# Nanobody mutations against the ThiamineS protein

Target, the ThiamineS protein from Euryarchaeota: MQVILPDRSIRVLPPEPVRIEDLVISLGFLPTGVIVTRNGIIVPEDEEAGGDDELRIIQVSHGG

Starting nanobody, numbered sequentially along its chain: QVQLVESGGGLVQAGGSLRLSCAASGFTFDARYMYWYRQAPGKEREWVAAIDTIIGITRYADSVKGRFTISRDNAKNTVYLQMNSLKPEDTAVYYCNVIEMLDEFTGISYWGQGTQVTVSA

A model of the two together, with the target as the first chain:
Amino acid sequence: MQVILPDRSIRVLPPEPVRIEDLVISLGFLPTGVIVTRNGIIVPEDEEAGGDDELRIIQVSHGG
Amino acid sequence: QVQLVESGGGLVQAGGSLRLSCAASGFTFDARYMYWYRQAPGKEREWVAAIDTIIGITRYADSVKGRFTISRDNAKNTVYLQMNSLKPEDTAVYYCNVIEMLDEFTGISYWGQGTQVTVSA
């Protein structure tokens, strides 16, 4: 599993399924401060990722 | 600046339907990702539906699949949530959330004030 971080660096993680919320926290991000895509498709934080997934973390700030 | 205004909530009997609207204005960049969340009294906010408005892909929470539909009207910059076969468990304040993308890895999240949906038995 590959994770592309907001600074464009790549982390290679084990293929075991993991909740996206837990993964985000383990990488040092707040779940409420990011959006995750899995293979180019948005995924909620309560879904899982694993195997050969390519994840992308998009950092969001609060607007308005 | 960006403003989001939800509307269309109300009181409805179980089995009924409602259509929520979220009117969005003031974006500098394209508003790409749009979400509906809901929060029932004494519970945490939960996501309900999501749309990627560029590629048109929609996602739904398991609890609403087959009953709710998220869509967008490009001409009006408005996102909708069509809610059918409503249940008392759907009672909540529904929030619109929109993500304006600044680049591939950075965005700004905006929230509306919410609209109440109450489903009576």

Every structure and every verdict on binding here comes from prediction rather than measurement.

## F105L

Q: What happens when leucine replaces Phe105 in the binder's CDR3?

A: The variant comes out ahead in the prediction and becomes the working design. Phe105 lies against the target's Ile4, Pro6, Arg8 and Arg56, with a backbone hydrogen bond to its Gln59. Leucine keeps all but the Arg56 contact, while the binder's Tyr33 gains contact with target Ile35. A smaller, flexible hydrophobic side chain may fit this site more comfortably than a ring.

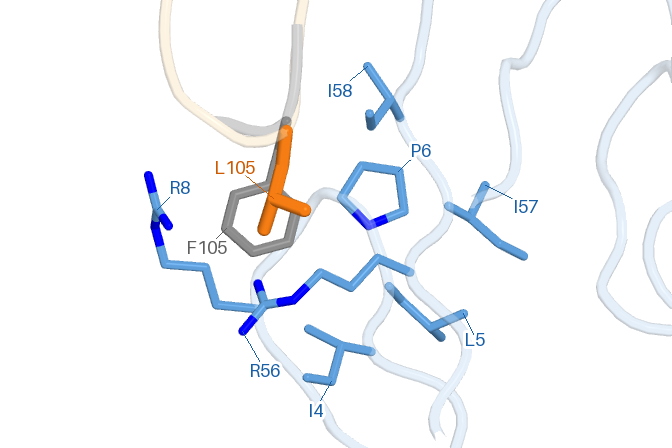
F105L near target Ile4, Pro6, Arg8 and Arg56, with the old side chain gray, the new one orange and target residues blue. These views use one predicted model apiece and draw its polar contacts as dashes; the description keeps to bonds found in a majority of the models.

## I57P/T106H/Y110F

Q: How does the working design respond to I57P in CDR2 with T106H and Y110F in CDR3?

A: It is predicted to bind more tightly, and all three mutations carry forward. Pro57 rests on target Ile41, as isoleucine did, and Phe110 meets target Gly63, as tyrosine did. His106, like threonine, only grazes the target's Ile58 and Gln59, but also reaches Pro6. These similar contacts do not explain the gain or single out a mutation.

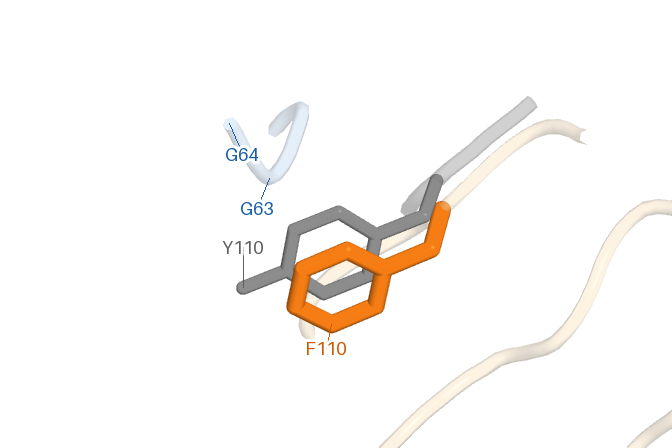
Y110F beside target Gly63 and Gly64.

## A50S/I51L/D103Y

Q: What follows from A50S and I51L in CDR2, joined by D103Y in CDR3?

A: The prediction puts this variant far behind. Ser50 makes fuller contact with target Ile42, as does the binder's Tyr35, while position 51 still only brushes it. Tyr103 gives up aspartate's salt bridge to target Arg8 and finds no lasting partner, and the binder's Leu105 loses target Ile4 and Arg8. Removing the negative charge plausibly loosens this end of CDR3, though the other mutations may contribute.

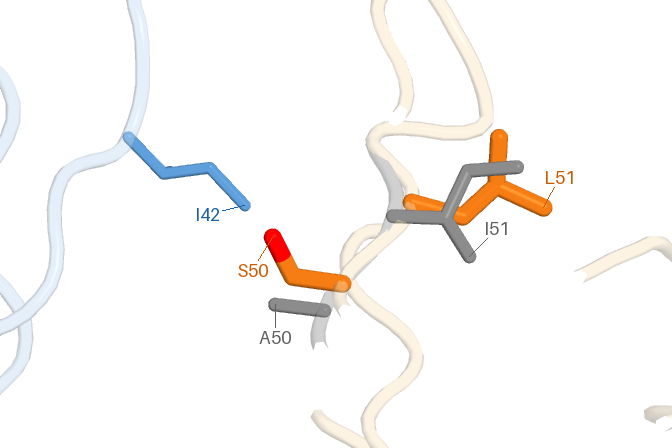
A50S and I51L beside target Ile42.

## S109A

Q: Does removing the hydroxyl from Ser109 in CDR3 matter?

A: Predicted binding is about the same, so serine stays. Either residue hydrogen-bonds through its backbone to the backbone of target Ser61 and Gly63. These bonds need no side chain, which probably makes the hydroxyl dispensable.

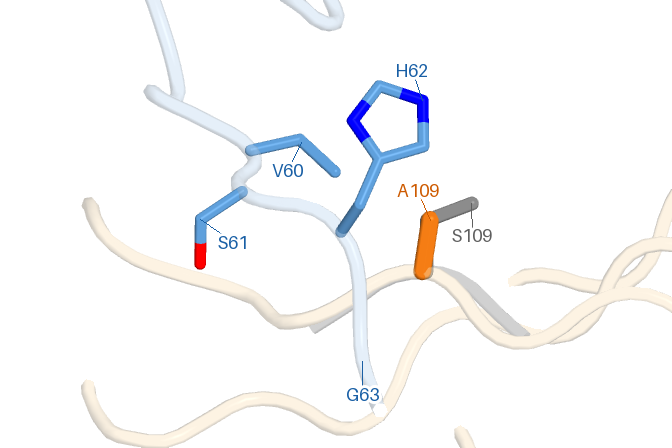
S109A alongside target Val60, Ser61, His62 and Gly63.

## P57V/L105Q/S109Q

Q: How does the binder fare with valine at 57 and glutamines at 105 and 109?

A: It is predicted to bind more weakly. Val57 keeps the contact with target Ile41. Gln105 adds hydrogen bonds to the target's Arg56 and the backbone of Leu5 and Ile57, but loses Ile4. Gln109 adds a bond to the backbone of target Thr32 and lies against Val60 and His62. The binder's Tyr35 loses target Ile35. The new polar bonds may not repay the cost of shedding water and giving up hydrophobic contact.

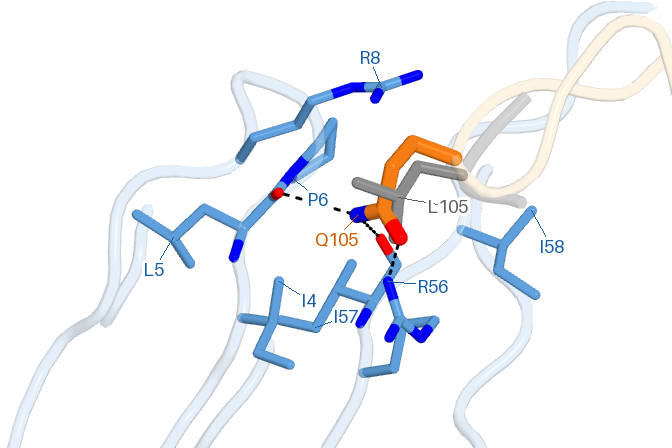
L105Q among target Ile4, Leu5, Pro6, Arg8, Arg56 and Ile57.

## R59W/H106V/S109Q

Q: What comes of pairing R59W in CDR2 with H106V and S109Q in CDR3?

A: This variant falls far behind in the prediction, with no reliable placement on the target. In the working design, Arg59 forms a salt bridge with target Glu47, bonds to the backbone of Ile42 and touches Pro44. Bulky, neutral tryptophan cannot supply that salt bridge. Gln109 allowed a bound model in the previous variant, so suspicion leans toward R59W or the replacement of the lightly engaged His106.

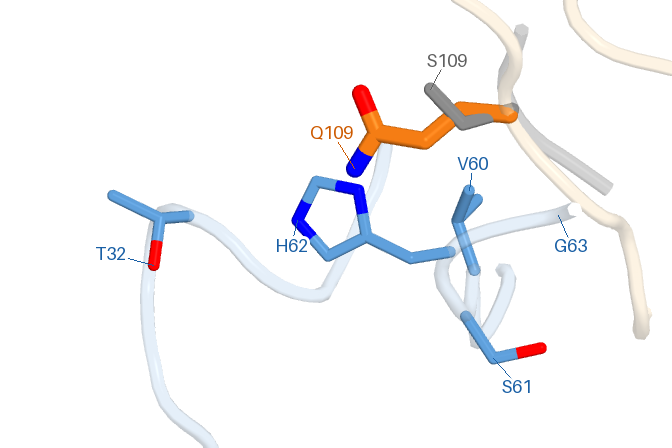
S109Q near target Thr32, Val60, Ser61, His62 and Gly63.

## A50I/R59K/I108K

Q: Where do A50I and R59K in CDR2, plus I108K in CDR3, leave the design?

A: It comes out ahead in the prediction, and this variant becomes the working design. Ala50 hardly reaches target Ile42, whereas Ile50 sits against both Ile42 and Pro44. Lys59 retains the salt bridge to target Glu47 and remains near the like-charged Arg38, but drops arginine's contacts with Ile42 and Pro44. Lys108 settles against target Gly63, which isoleucine only skims. The binder's Tyr35 shifts from target Ile35 to Ile42. Fuller coverage of the hydrophobic patch is a plausible benefit, though no mutation is tested alone.

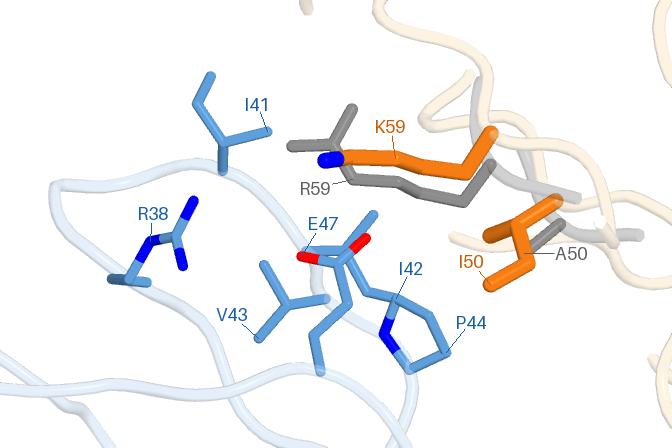
R59K and A50I near target Arg38, Ile42, Pro44 and Glu47.

## E104D

Q: What is the effect of shortening the acidic side chain at 104 in CDR3?

A: The prediction is essentially level, and Glu104 is retained. Aspartate preserves the salt bridge to target Arg8 and adds one to Arg56, which the binder's Leu105 now also touches. Either acid appears to suit this basic patch, perhaps because exposed salt bridges compete with water and an extra one adds little.

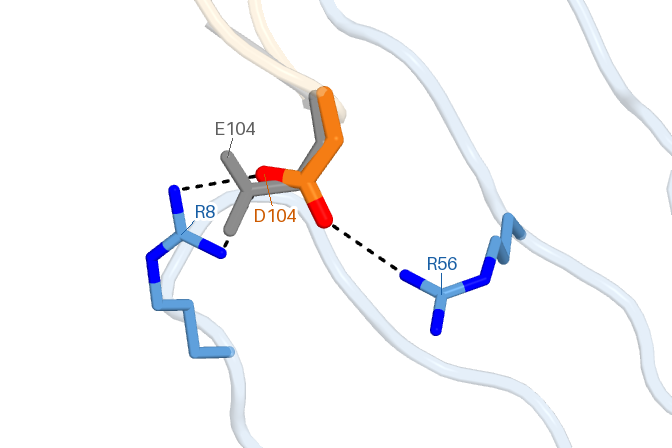
E104D with target Arg8 and Arg56.

## L105F/H106T/F110Y

Q: What if CDR3 positions 105, 106 and 110 return to their starting residues?

A: Predicted binding is much weaker. Phe105 regains target Arg56 and Tyr110 keeps Gly63, but Thr106 lacks the hydrogen bond that His106 now makes to the backbone of target Pro6. The binder's Asp103 and Glu104 both lose their salt bridges to target Arg8, and its Tyr35 leaves Ile42. New contacts, from binder Trp47 to target Asp46 and binder Lys59 to target Val43, apparently cannot offset the disturbance around Arg8.

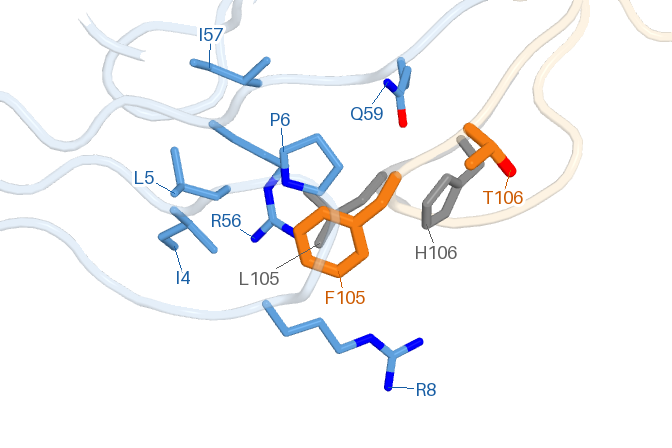
L105F and H106T near target Ile4, Pro6, Arg8, Arg56 and Gln59.

## Y33V/D103F/F110N

Q: How does Y33V in CDR1 perform alongside D103F and F110N in CDR3?

A: The variant lands far behind in the prediction, and its position on the target is uncertain. The working design uses Tyr33 to span target Ile35 and Ile42, Asp103 to pair with Arg8, and Phe110 to cover Gly63. The mutations remove both rings and the charge, so any of them could be responsible.

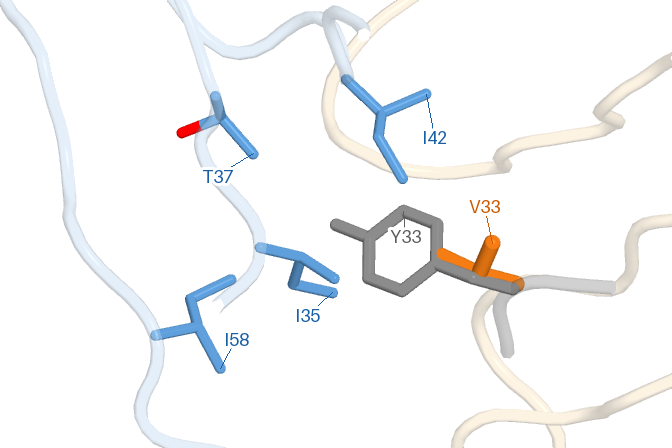
Y33V near target Ile35, Thr37, Ile42 and Ile58, with the variant laid onto the earlier design's pose.

## I50A/L105F/G107A

Q: What results from restoring Ala50 and Phe105 while giving Gly107 in CDR3 a methyl group?

A: Weaker binding is predicted. Ala50 loses target Pro44 and scarcely meets Ile42, while Phe105 adds target Leu5 and Arg56. Ala107 keeps glycine's backbone bonds to target Gln59 and Ser61. The binder's Tyr35 moves from target Ile42 to Ile35, its Tyr33 loses Ile35, and its Ile99 loses Val60. Thinner hydrophobic packing may explain the decline, which also agrees with the earlier preference for leucine at 105.

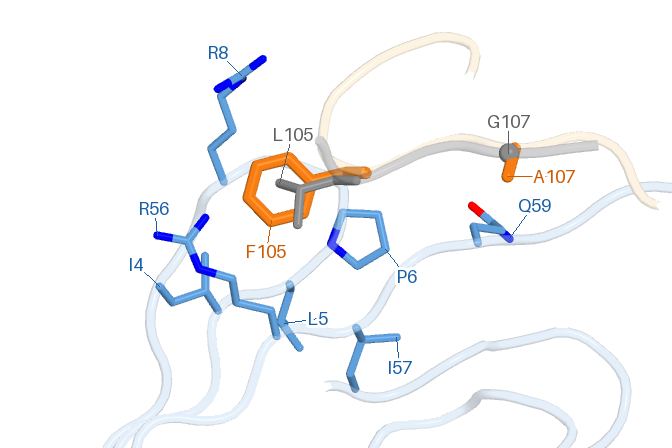
L105F and G107A near target Ile4, Leu5, Pro6, Arg56 and Gln59.

## Y35V/H106T/S109N

Q: What does Y35V in CDR1 do in combination with H106T and S109N in CDR3?

A: The variant trails far behind in the prediction, which yields no trustworthy complex. Valine may be too short to replace Tyr35 against target Ile42, and threonine removes the histidine that bonds to target Pro6. Asparagine could in principle keep Ser109's backbone bonds to target Ser61 and Gly63. The individual effects remain unresolved.

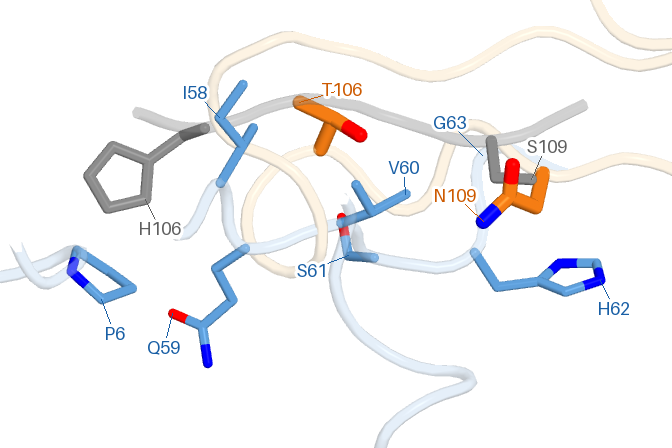
S109N and H106T near target Pro6, Gln59, Ser61 and Gly63, with the variant laid onto the earlier design's pose.

## Y35F/P57M/H106N

Q: How do Y35F, P57M and H106N, one in each CDR, affect the design?

A: It is predicted to bind far more weakly. Phe35 still meets target Ile42, and Met57 extends proline's contact with target Ile41 to Ile42. Asn106, however, loses the hydrogen bond to target Pro6 and only grazes that region. The binder's Tyr33 also loses target Ile35, and its Asp103 no longer pairs with Arg8. That salt bridge again disappears in a large decline, suggesting that it matters or signals a well-seated loop.

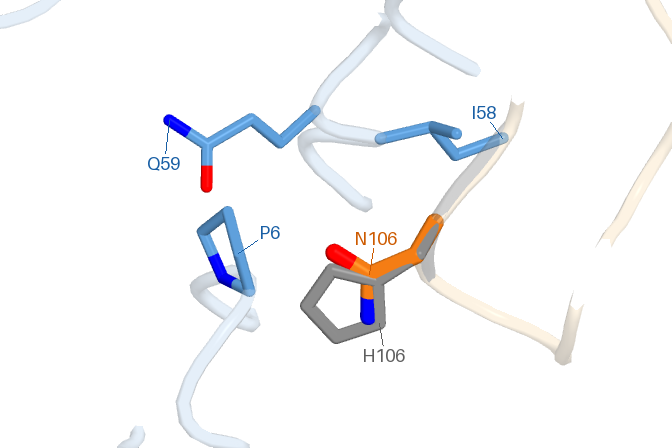
H106N near target Pro6, Ile58 and Gln59.

## L105I/G107R/S109A

Q: What happens when CDR3 receives L105I, G107R and S109A together?

A: The prediction drops far behind, without a dependable binding arrangement. In the working design, all three positions make backbone bonds along the target's Gln59 to Gly63 stretch. S109A is neutral by itself in an earlier variant, which points toward the branching of Ile105 close to the backbone or the bulk of Arg107.

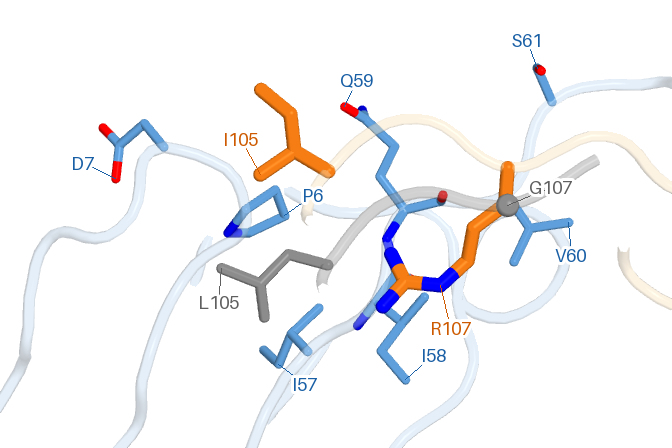
G107R and L105I near target Pro6, Ile58, Gln59 and Val60, with the variant laid onto the earlier design's pose.

## F29Y

Q: Does adding a hydroxyl to Phe29 in CDR1 make a difference?

A: The two designs are about even in the prediction, so Phe29 remains. Neither ring makes lasting contact with the target. The binder's His106 loses its hydrogen bond to target Pro6 at no evident cost, so that bond alone is unlikely to explain the declines seen when histidine is replaced.

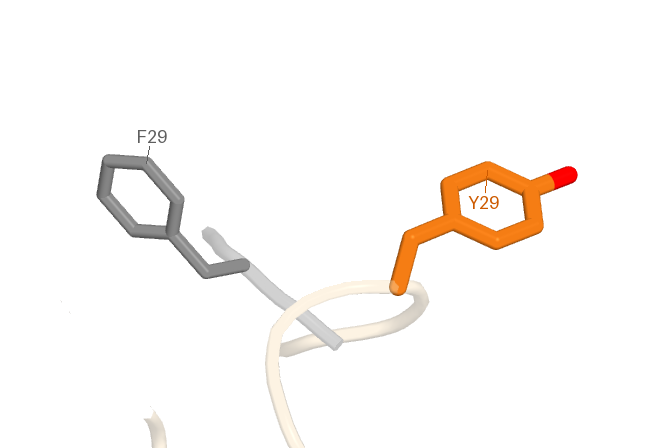
F29Y, with the old binder laid onto the new pose and no target residue close enough to draw.

## G107R

Q: What does arginine at CDR3 position 107 do by itself?

A: Much weaker binding is predicted, and the model cannot place the binder with confidence. Gly107 bonds to the backbone of target Gln59 and Ser61, an approach that probably leaves little room for a side chain. Alanine preserves those bonds, but arginine is far larger and charged. This mutation alone could account for the outcome of L105I/G107R/S109A.

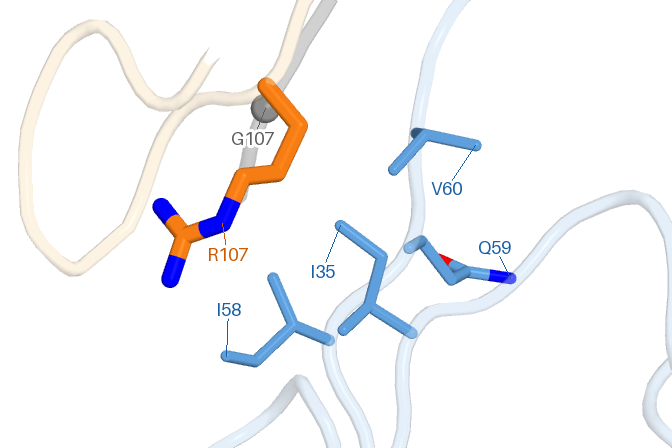
G107R near target Ile35, Ile58, Gln59 and Val60.

## I50V/G107L/F110M

Q: How does the binder fare with leucine at 107, valine at 50 and methionine at 110?

A: It finishes far behind in the prediction, with no convincing bound structure. Valine shortens the side chain touching target Ile42 and Pro44, and methionine replaces the ring over target Gly63. Leucine adds bulk where glycine pairs with the target's strand. Together with G107R, this suggests that size at 107 is a problem even without charge, although the accompanying mutations leave doubt.

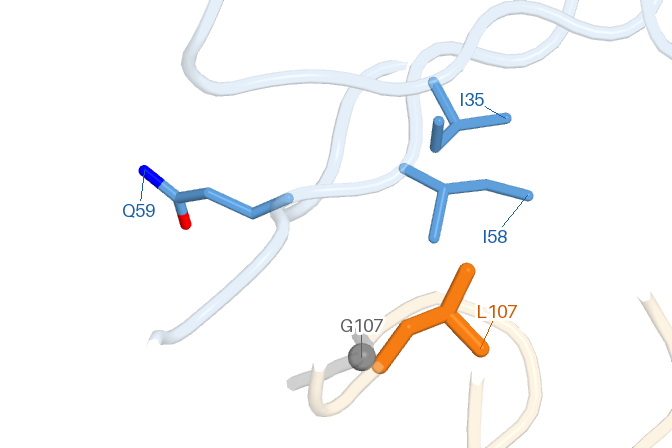
G107L near target Ile35, Ile58 and Gln59.

## The final design and what the target favors

The best design combines F105L, I57P/T106H/Y110F and A50I/R59K/I108K. It comes out far ahead of the starting nanobody in the prediction, with a confidently modelled interface.

Final sequence: QVQLVESGGGLVQAGGSLRLSCAASGFTFDARYMYWYRQAPGKEREWVAIIDTIIGPTKYADSVKGRFTISRDNAKNTVYLQMNSLKPEDTAVYYCNVIEMLDELHGKSFWGQGTQVTVSA

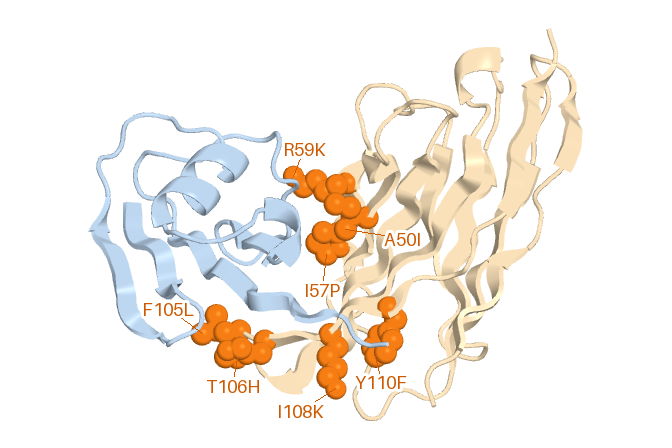
The final complex, with the target pale blue, the binder pale orange and side chains that differ from the start as orange spheres.

The predictions favor a CDR3 that runs along the target's Gln59 to Gly63 stretch, held by backbone bonds from binder positions 105, 107 and 109. Position 107 does best as glycine, while 109 accepts serine or alanine. At 105, leucine suits the target's Ile4 and Pro6 better than phenylalanine. Target Arg8 pairs with Asp103 and either acid at 104. His106, Lys108 and Phe110 belong to favored combinations, though their separate worth is unknown.

The predictions also favor hydrophobic cover for the target's Ile35, Ile41, Ile42 and Pro44, supplied by the binder's Tyr33, Tyr35, Trp47, Ile50 and Pro57. Its Ile99 and Met101 extend that cover to target Val60 and Ile58, and a positive side chain at 59 meets target Glu47.

The clearest thing to avoid is arginine, and probably any bulky residue, at 107. Combinations that remove the charge at 59 or 103, shrink Tyr33, Tyr35 or Ile50, or put polar glutamine at 105 are also predicted to bind more weakly.